Target, a single-stranded DNA-binding protein from Segatella: MKKIENTFTVLGFVGKDAQVREFENASVARFSVAVSRGEKDKEGKTQYTSAFISIEAWRKNENKDSFDRIKKGVMLTCEGYFKPEEWTEEDGTVRNRVIMVANKFYETPEKELEEKKEKGK

Starting antibody Fv, heavy and light variable domains: VH: EVQLQQSGPELVKPGASVKMSCKASGYIFEFLAMHWVKQKPGQGLEWIGYISVLDGDIKYNEKFKGKATLTSDKSSSTAYMELSSLTSEDSAVYYCARGFNFLYWGQGTLVTVSA VL: DIVMTQSPATLSVTPGDRVSLSCRASQSIKSFLHWYRQKSHESPRLLIKYASELESGIPSRFSGSGSGSDFTLSINSVEPEDVGVYYCQNAYDMPITFGSGTKLEIK

Modelled complex:
Amino acid sequence: MKKIENTFTVLGFVGKDAQVREFENASVARFSVAVSRGEKDKEGKTQYTSAFISIEAWRKNENKDSFDRIKKGVMLTCEGYFKPEEWTEEDGTVRNRVIMVANKFYETPEKELEEKKEKGK
Amino acid sequence: EVQLQQSGPELVKPGASVKMSCKASGYIFEFLAMHWVKQKPGQGLEWIGYISVLDGDIKYNEKFKGKATLTSDKSSSTAYMELSSLTSEDSAVYYCARGFNFLYWGQGTLVTVSA
Amino acid sequence: DIVMTQSPATLSVTPGDRVSLSCRASQSIKSFLHWYRQKSHESPRLLIKYASELESGIPSRFSGSGSGSDFTLSINSVEPEDVGVYYCQNAYDMPITFGSGTKLEIK
């Protein structure tokens, strides 16, 4: 019997330094990761298109220093889950959004990036 | 493997401009900021600025605003730096550097400004 | 601008010596300090990132320590190939700034 899965793994470059907000017991870092997709053009050359994916990560306040490494241009691997948020407006309309929450993030060497790109095609 | 290949040495007259290049090979050029660094003979390193192709972000050290102009060409994976109104103070080796924490450096472009 | 001050300016040693190079920032840069070695007529080479993390391919005789504003690069047994100028770099805030360098020579 397979269990229901809700996970992601994203490897890419941080687009801007993390925006950190502290709450009473925890802190959140909000940042973006630039990812790319290669597609061949009509001449057979691979062309890359790129986009930012928004991610948030949570830590206890005593561990928020781990967010310091989330800086523009850093190559980061993020692992986590999609968090759906729903609400109902006064007119009865249901609205929703999906948030990417990283449980784990770590800096990735560029050499390892080349290896993962080859594997993850 | 990542490599940064810079254009060859330049001998130029005061008041002229020079444009040098830094061609990147390896992983995707457009994601990484390309930094430029000046080193006068026998002296230390001075950061000029960076250009990021993906988001169009360009930052200059205030000391080099008006002196250096950074551009790039995604299709050829090449970053460029133009130095204007050259003086003897601009005689130096100019490096491009890429990657996290300047992991990859070009071989340098020697600029000599001579009357 | 964050000023990076390195000492000594020149260090003359015998192969096998243990040496320490100092770098001080004018304000806290936490652990955002990188070390490079530049050999004569070559580009700088990253040795240590984030004050203490040894870059892949760098010999284990190199190590870094410190945080805040005071940092040290150590070589526990100098080899002749270690000759060059060592630079520390502020990676905390723009503009990026470097120390003036420590020249390591063999006697």

The site spans a strand surface (Phe13, Tyr48, Phe52, Val74, Glu107), a loop bearing Lys71 and Lys72, and helices carrying Asp68, Arg69 and Glu110. Binder residues are marked heavy or light, and unmarked residues are the target's. Numbering is sequential along each chain. All structures and binding effects here are computed predictions, not experimental findings.

## Step 1: Heavy 98

What does heavy R98D do to the starting design?

Prediction: A loss. Heavy Arg98 forms a salt bridge with Glu110, and with aspartate the model finds no reliable binding pose. Facing one acid with another probably turns attraction into repulsion.

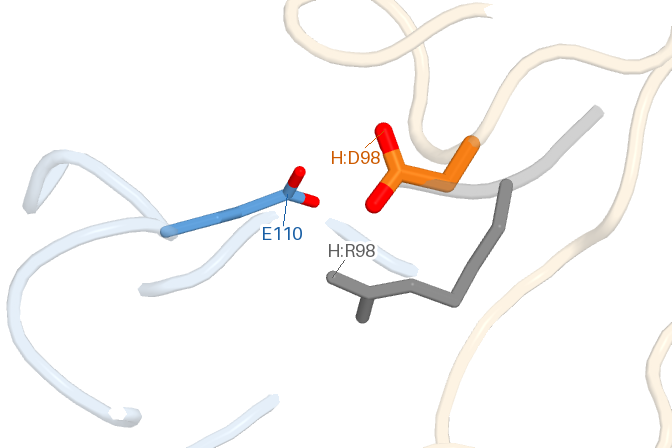
Heavy R98D and Glu110, with the old side chain gray, the new one orange and target residues blue. The close-ups each come from a single predicted structure, whose polar contacts are dashed; the text follows the consensus of the predictions, so the two can differ.

## Step 2: Heavy 52

How does heavy S52F fare?

Prediction: Essentially no change. Heavy Ser52 only grazes Lys72, whereas phenylalanine packs against it. The ring fits, but the extra contact brings no clear benefit, so the start remains the running best.

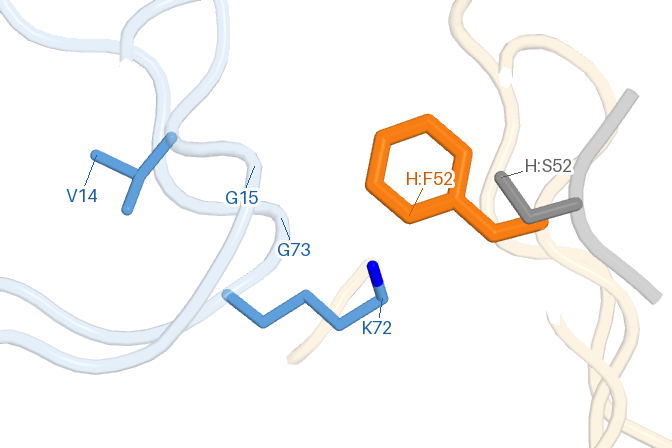
Heavy S52F with Val14, Gly15, Lys72 and Gly73.

## Step 3: Both chains

What follows from heavy L54V/R98L with light Y50N?

Prediction: A large loss, with no dependable pose. The mutations shorten heavy Leu54, which lies against Phe52, remove the charge pairing with Glu110, and take away the light Tyr50 ring that rests on Arg69 and Glu107. Any of these could contribute.

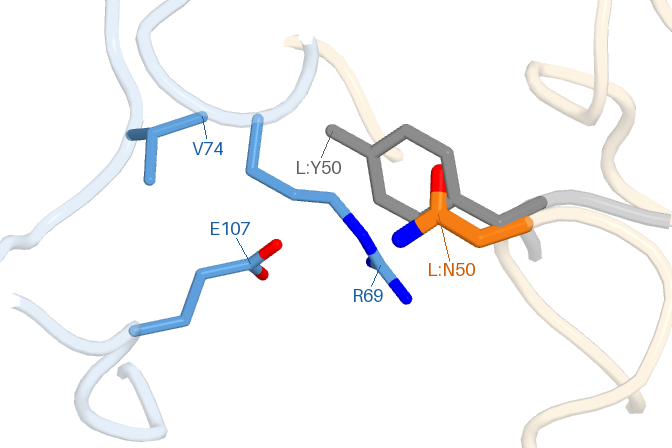
Light Y50N with Arg69, Val74 and Glu107.

## Step 4: Heavy 100

What is the effect of heavy F100Y?

Prediction: The result is about level. Tyrosine keeps the packing on Val74 and adds packing and a hydrogen bond with Glu107. That bond may only repay the cost of stripping water from the polar groups. Heavy Phe100 stays.

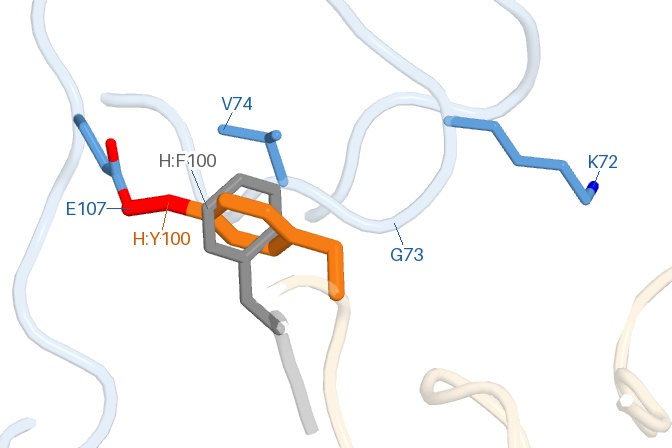
Heavy F100Y with Lys72, Gly73, Val74 and Glu107.

## Step 5: Threonine and arginines

How does heavy S52T/Y104R with light Y50R compare?

Prediction: It gives a loss, and the pose becomes uncertain. Heavy Ser52 had little contact to lose, but heavy Tyr104 packed on Glu110 and light Tyr50 on Arg69 and Glu107. Arginine could pair with either glutamate, yet at light 50 it might also repel Arg69. The effects cannot be separated.

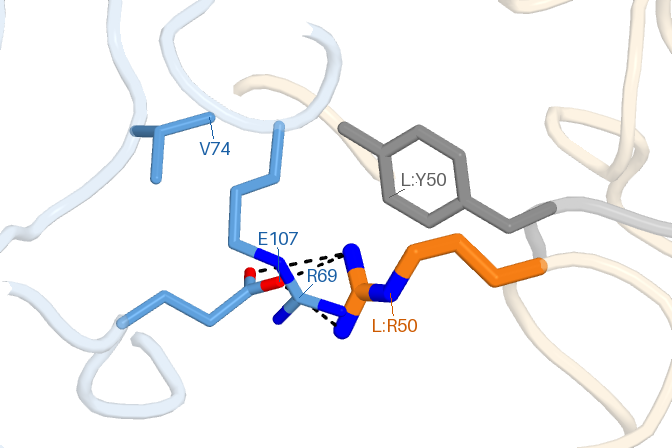
Light Y50R with Arg69, Val74 and Glu107.

## Step 6: Across the heavy loops

What happens with heavy F31L/L32E/Y50D/Y104M?

Prediction: A loss, with a shifted pose. Heavy Leu31 keeps most of the phenylalanine's contacts but misses Ser50, heavy Glu32 still touches Phe13, and heavy Met104 has no stable partner. Heavy Asp50 gains a salt bridge to Lys72, while the bridges from heavy Asp55 to Lys72 and heavy Arg98 to Glu110 disappear. Fresh packing around Ser50 and Ala51 apparently cannot compensate.

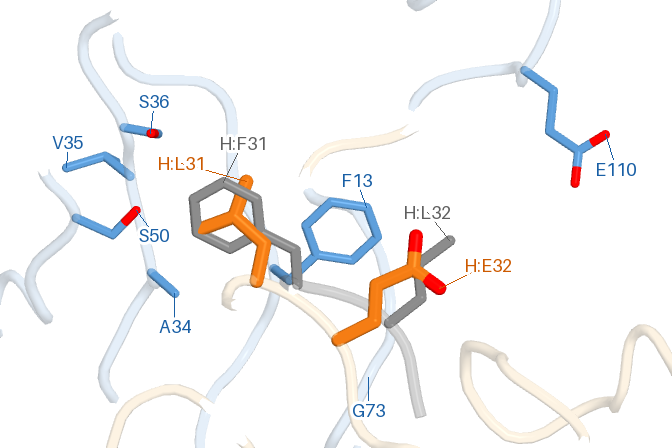
Heavy F31L/L32E with Phe13, Ala34, Val35, Ser36 and Ser50.

## Step 7: Heavy 32

Where does heavy L32Y leave the design?

Prediction: It brings a gain and becomes the running best. Tyrosine packs on Phe13 as leucine did, and a ring may suit that aromatic neighbor better. The surroundings also adjust: heavy Leu54 reaches Ala34, heavy Phe100 reaches Gly73 and heavy Leu103 reaches Glu110, while heavy Phe31 leaves Ala34, Val35 and Ser50.

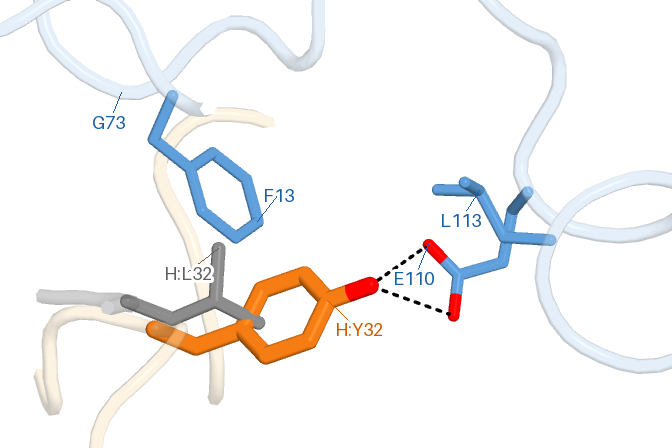
Heavy L32Y with Phe13, Gly73, Glu110 and Leu113.

## Step 8: Heavy 54

With heavy Tyr32 in place, what does heavy L54Y do?

Prediction: A large loss results. Heavy Leu54 packed on Ala34, and with tyrosine no convincing pose emerges. The larger ring may be hard to accommodate with the loop as it stands.

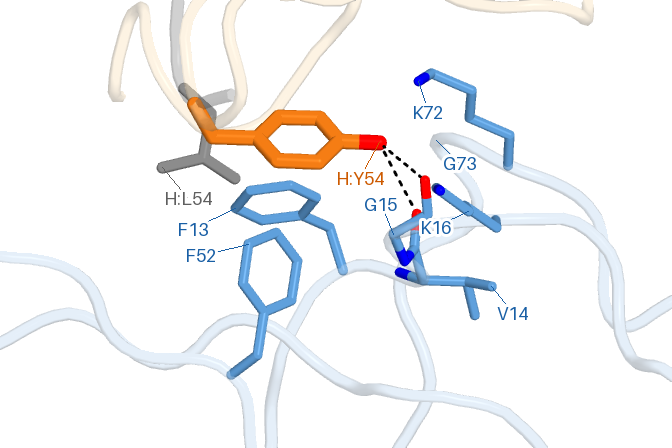
Heavy L54Y with Phe13, Lys16, Phe52 and Lys72.

## Step 9: Light 50

What comes of light Y50F?

Prediction: This is a loss. Phenylalanine keeps the packing on Arg69 and also touches Glu107, so the contacts do not explain it. The missing hydroxyl may simply suit these charged surroundings better than a bare ring does.

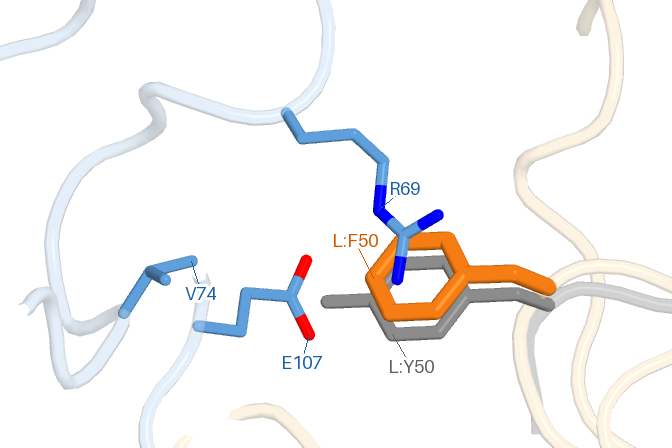
Light Y50F with Arg69, Val74 and Glu107.

## Step 10: Tryptophans and glutamates

How does heavy Y27W/F31W/Y50E with light S56E fare?

Prediction: The loss is large, and no pose is trustworthy. Heavy Phe31 had packed on Phe13 and Ser36, and heavy Tyr50 on Lys72. Heavy Tyr27 and light Ser56 only brushed Lys117 and Lys111, respectively. Crowding by tryptophan is plausible, but no single mutation can be blamed.

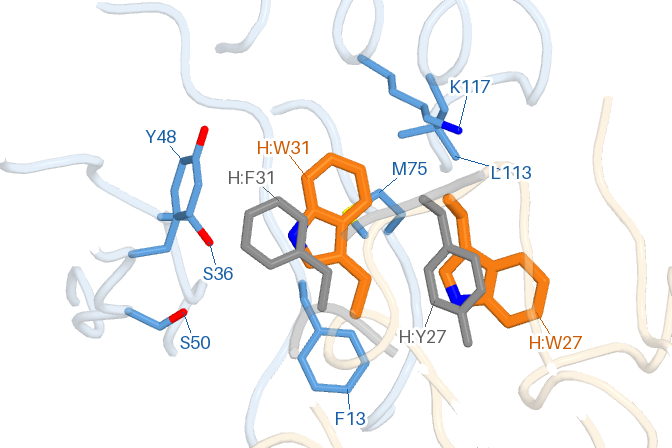
Heavy Y27W/F31W with Phe13, Ser36, Tyr48 and Lys117.

## Step 11: Heavy 52 and 54, light 31

What does heavy S52F/L54Y with light S31D produce?

Prediction: A gain, and all three are carried forward. Heavy Phe52 covers Phe13, Lys72 and Gly73, while heavy Tyr54 trades the leucine's Ala34 contact for Phe13 and Phe52. Light Asp31 forms a salt bridge with Arg69, where serine had no lasting contact. Heavy Tyr32 also reaches Met75, and heavy Asn101 and heavy Tyr104 hydrogen-bond to Glu107 and Glu110, respectively.

Heavy S52F alone was neutral in the starting design, and heavy L54Y alone was a large predicted loss, so context matters. The rings may seat each other, or the new bridge may steady the pose.

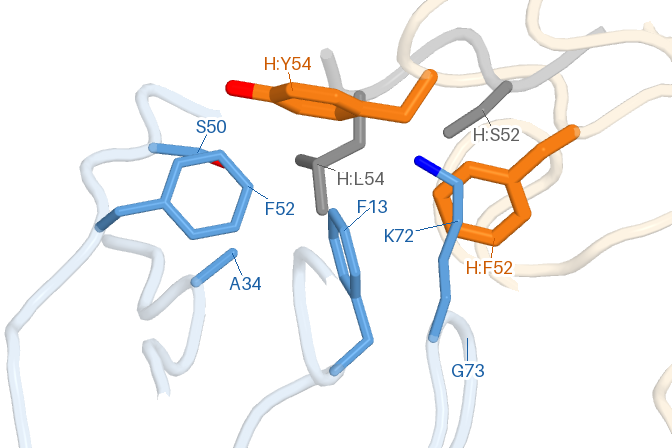
Heavy S52F/L54Y with Phe13, Ala34, Phe52, Lys72 and Gly73.

## Step 12: Heavy 100 again

How does heavy F100P compare with the running best?

Prediction: There is no appreciable change. Proline keeps the contact with Gly73 and adds Val74, suggesting that a compact nonpolar ring suffices here. The mutation is not kept at this step.

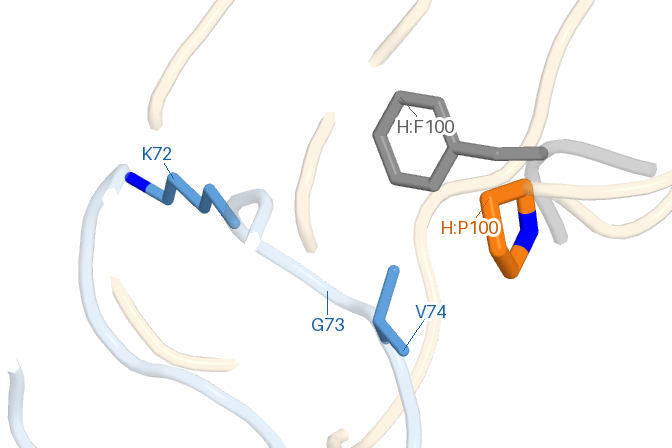
Heavy F100P with Lys72, Gly73 and Val74.

## Step 13: Heavy 26, light 50 and 92

What results from heavy G26R with light Y50P/Y92I?

Prediction: The design takes a large loss. Heavy Arg26 forfeits the glycine's backbone hydrogen bond to Lys117. Light Pro50 scarcely reaches Arg69 and lacks the tyrosine's hydrogen bond to Glu107. The bonds from heavy Asn101 and heavy Tyr104 also go, as does the light Glu53 bridge to Arg69. A new backbone bond from light Ile92 to Lys71 and packing of heavy Phe100 on Lys72 seem too little to offset this disrupted polar network.

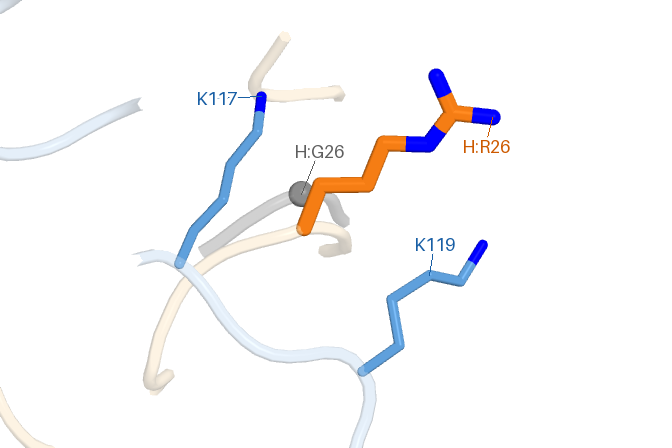
Heavy G26R with Lys117 and Lys119.

## Step 14: The third loops

What is the outcome of heavy F100P/N101H with light A91I/M94Y?

Prediction: A gain, making this the running best. Heavy Pro100 sits on Val74, where phenylalanine touched Gly73. Heavy His101 preserves the asparagine's hydrogen bond to Glu107 and adds packing, though heavy Gly26 loses its bond to Lys117. Neither light position holds a steady target contact before or after. Since proline alone was neutral, histidine is a plausible contributor, but indirect effects from the light mutations remain possible.

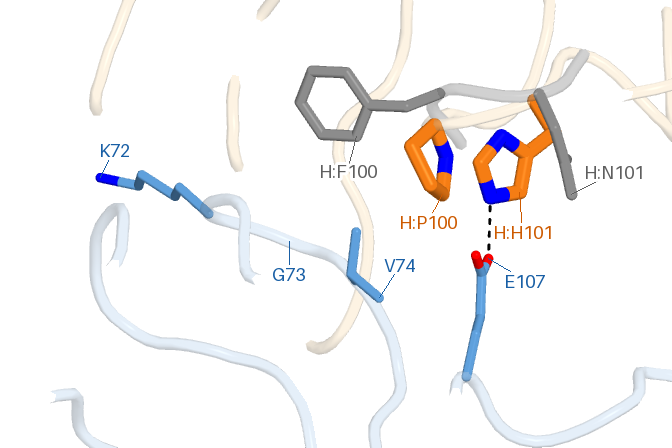
Heavy F100P/N101H with Lys72, Gly73, Val74 and Glu107.

## What the target wants

The best design combines heavy L32Y/S52F/L54Y/F100P/N101H with light S31D/A91I/M94Y, for a large predicted gain over the start and a confidently modelled interface.

Final sequence: VH: EVQLQQSGPELVKPGASVKMSCKASGYIFEFYAMHWVKQKPGQGLEWIGYIFVYDGDIKYNEKFKGKATLTSDKSSSTAYMELSSLTSEDSAVYYCARGPHFLYWGQGTLVTVSA VL: DIVMTQSPATLSVTPGDRVSLSCRASQSIKDFLHWYRQKSHESPRLLIKYASELESGIPSRFSGSGSGSDFTLSINSVEPEDVGVYYCQNIYDYPITFGSGTKLEIK

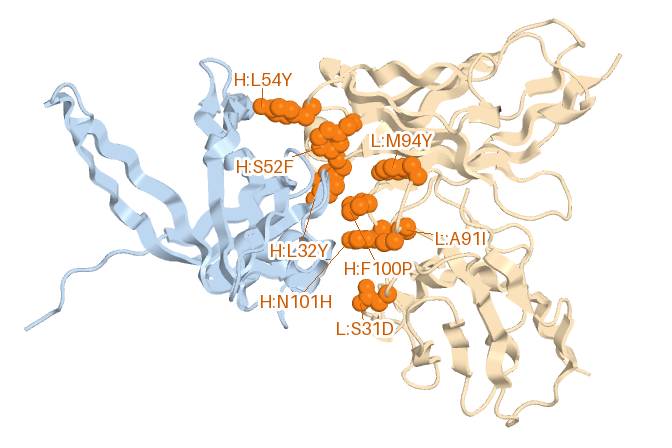
The final complex, with the target pale blue, the binder pale orange and side chains that differ from the start as orange spheres.

The predictions favor aromatic cover for the strand surface: heavy Phe31, Phe52 and Tyr54 around the target's Phe13, with heavy Tyr32 on Met75 and heavy Ile28 on Tyr48. Near Val74, heavy 100 accepts phenylalanine, tyrosine or proline.

Around this patch, they favor complementary charges. Heavy Arg98 pairs with Glu110, heavy Asp55 and Asp57 with Lys72, light Lys30 with Asp68, and light Asp31 and Glu53 with Arg69. Glu107 takes hydrogen bonds from heavy His101 and light Tyr50, whose ring also packs on Arg69.

They disfavor an acid at heavy 98, removing the light Tyr50 hydroxyl, and introducing heavy Tyr54 without its accompanying mutations. Every design that replaces light Tyr50 or heavy Arg98 shows a predicted loss, although most of those carry other mutations too.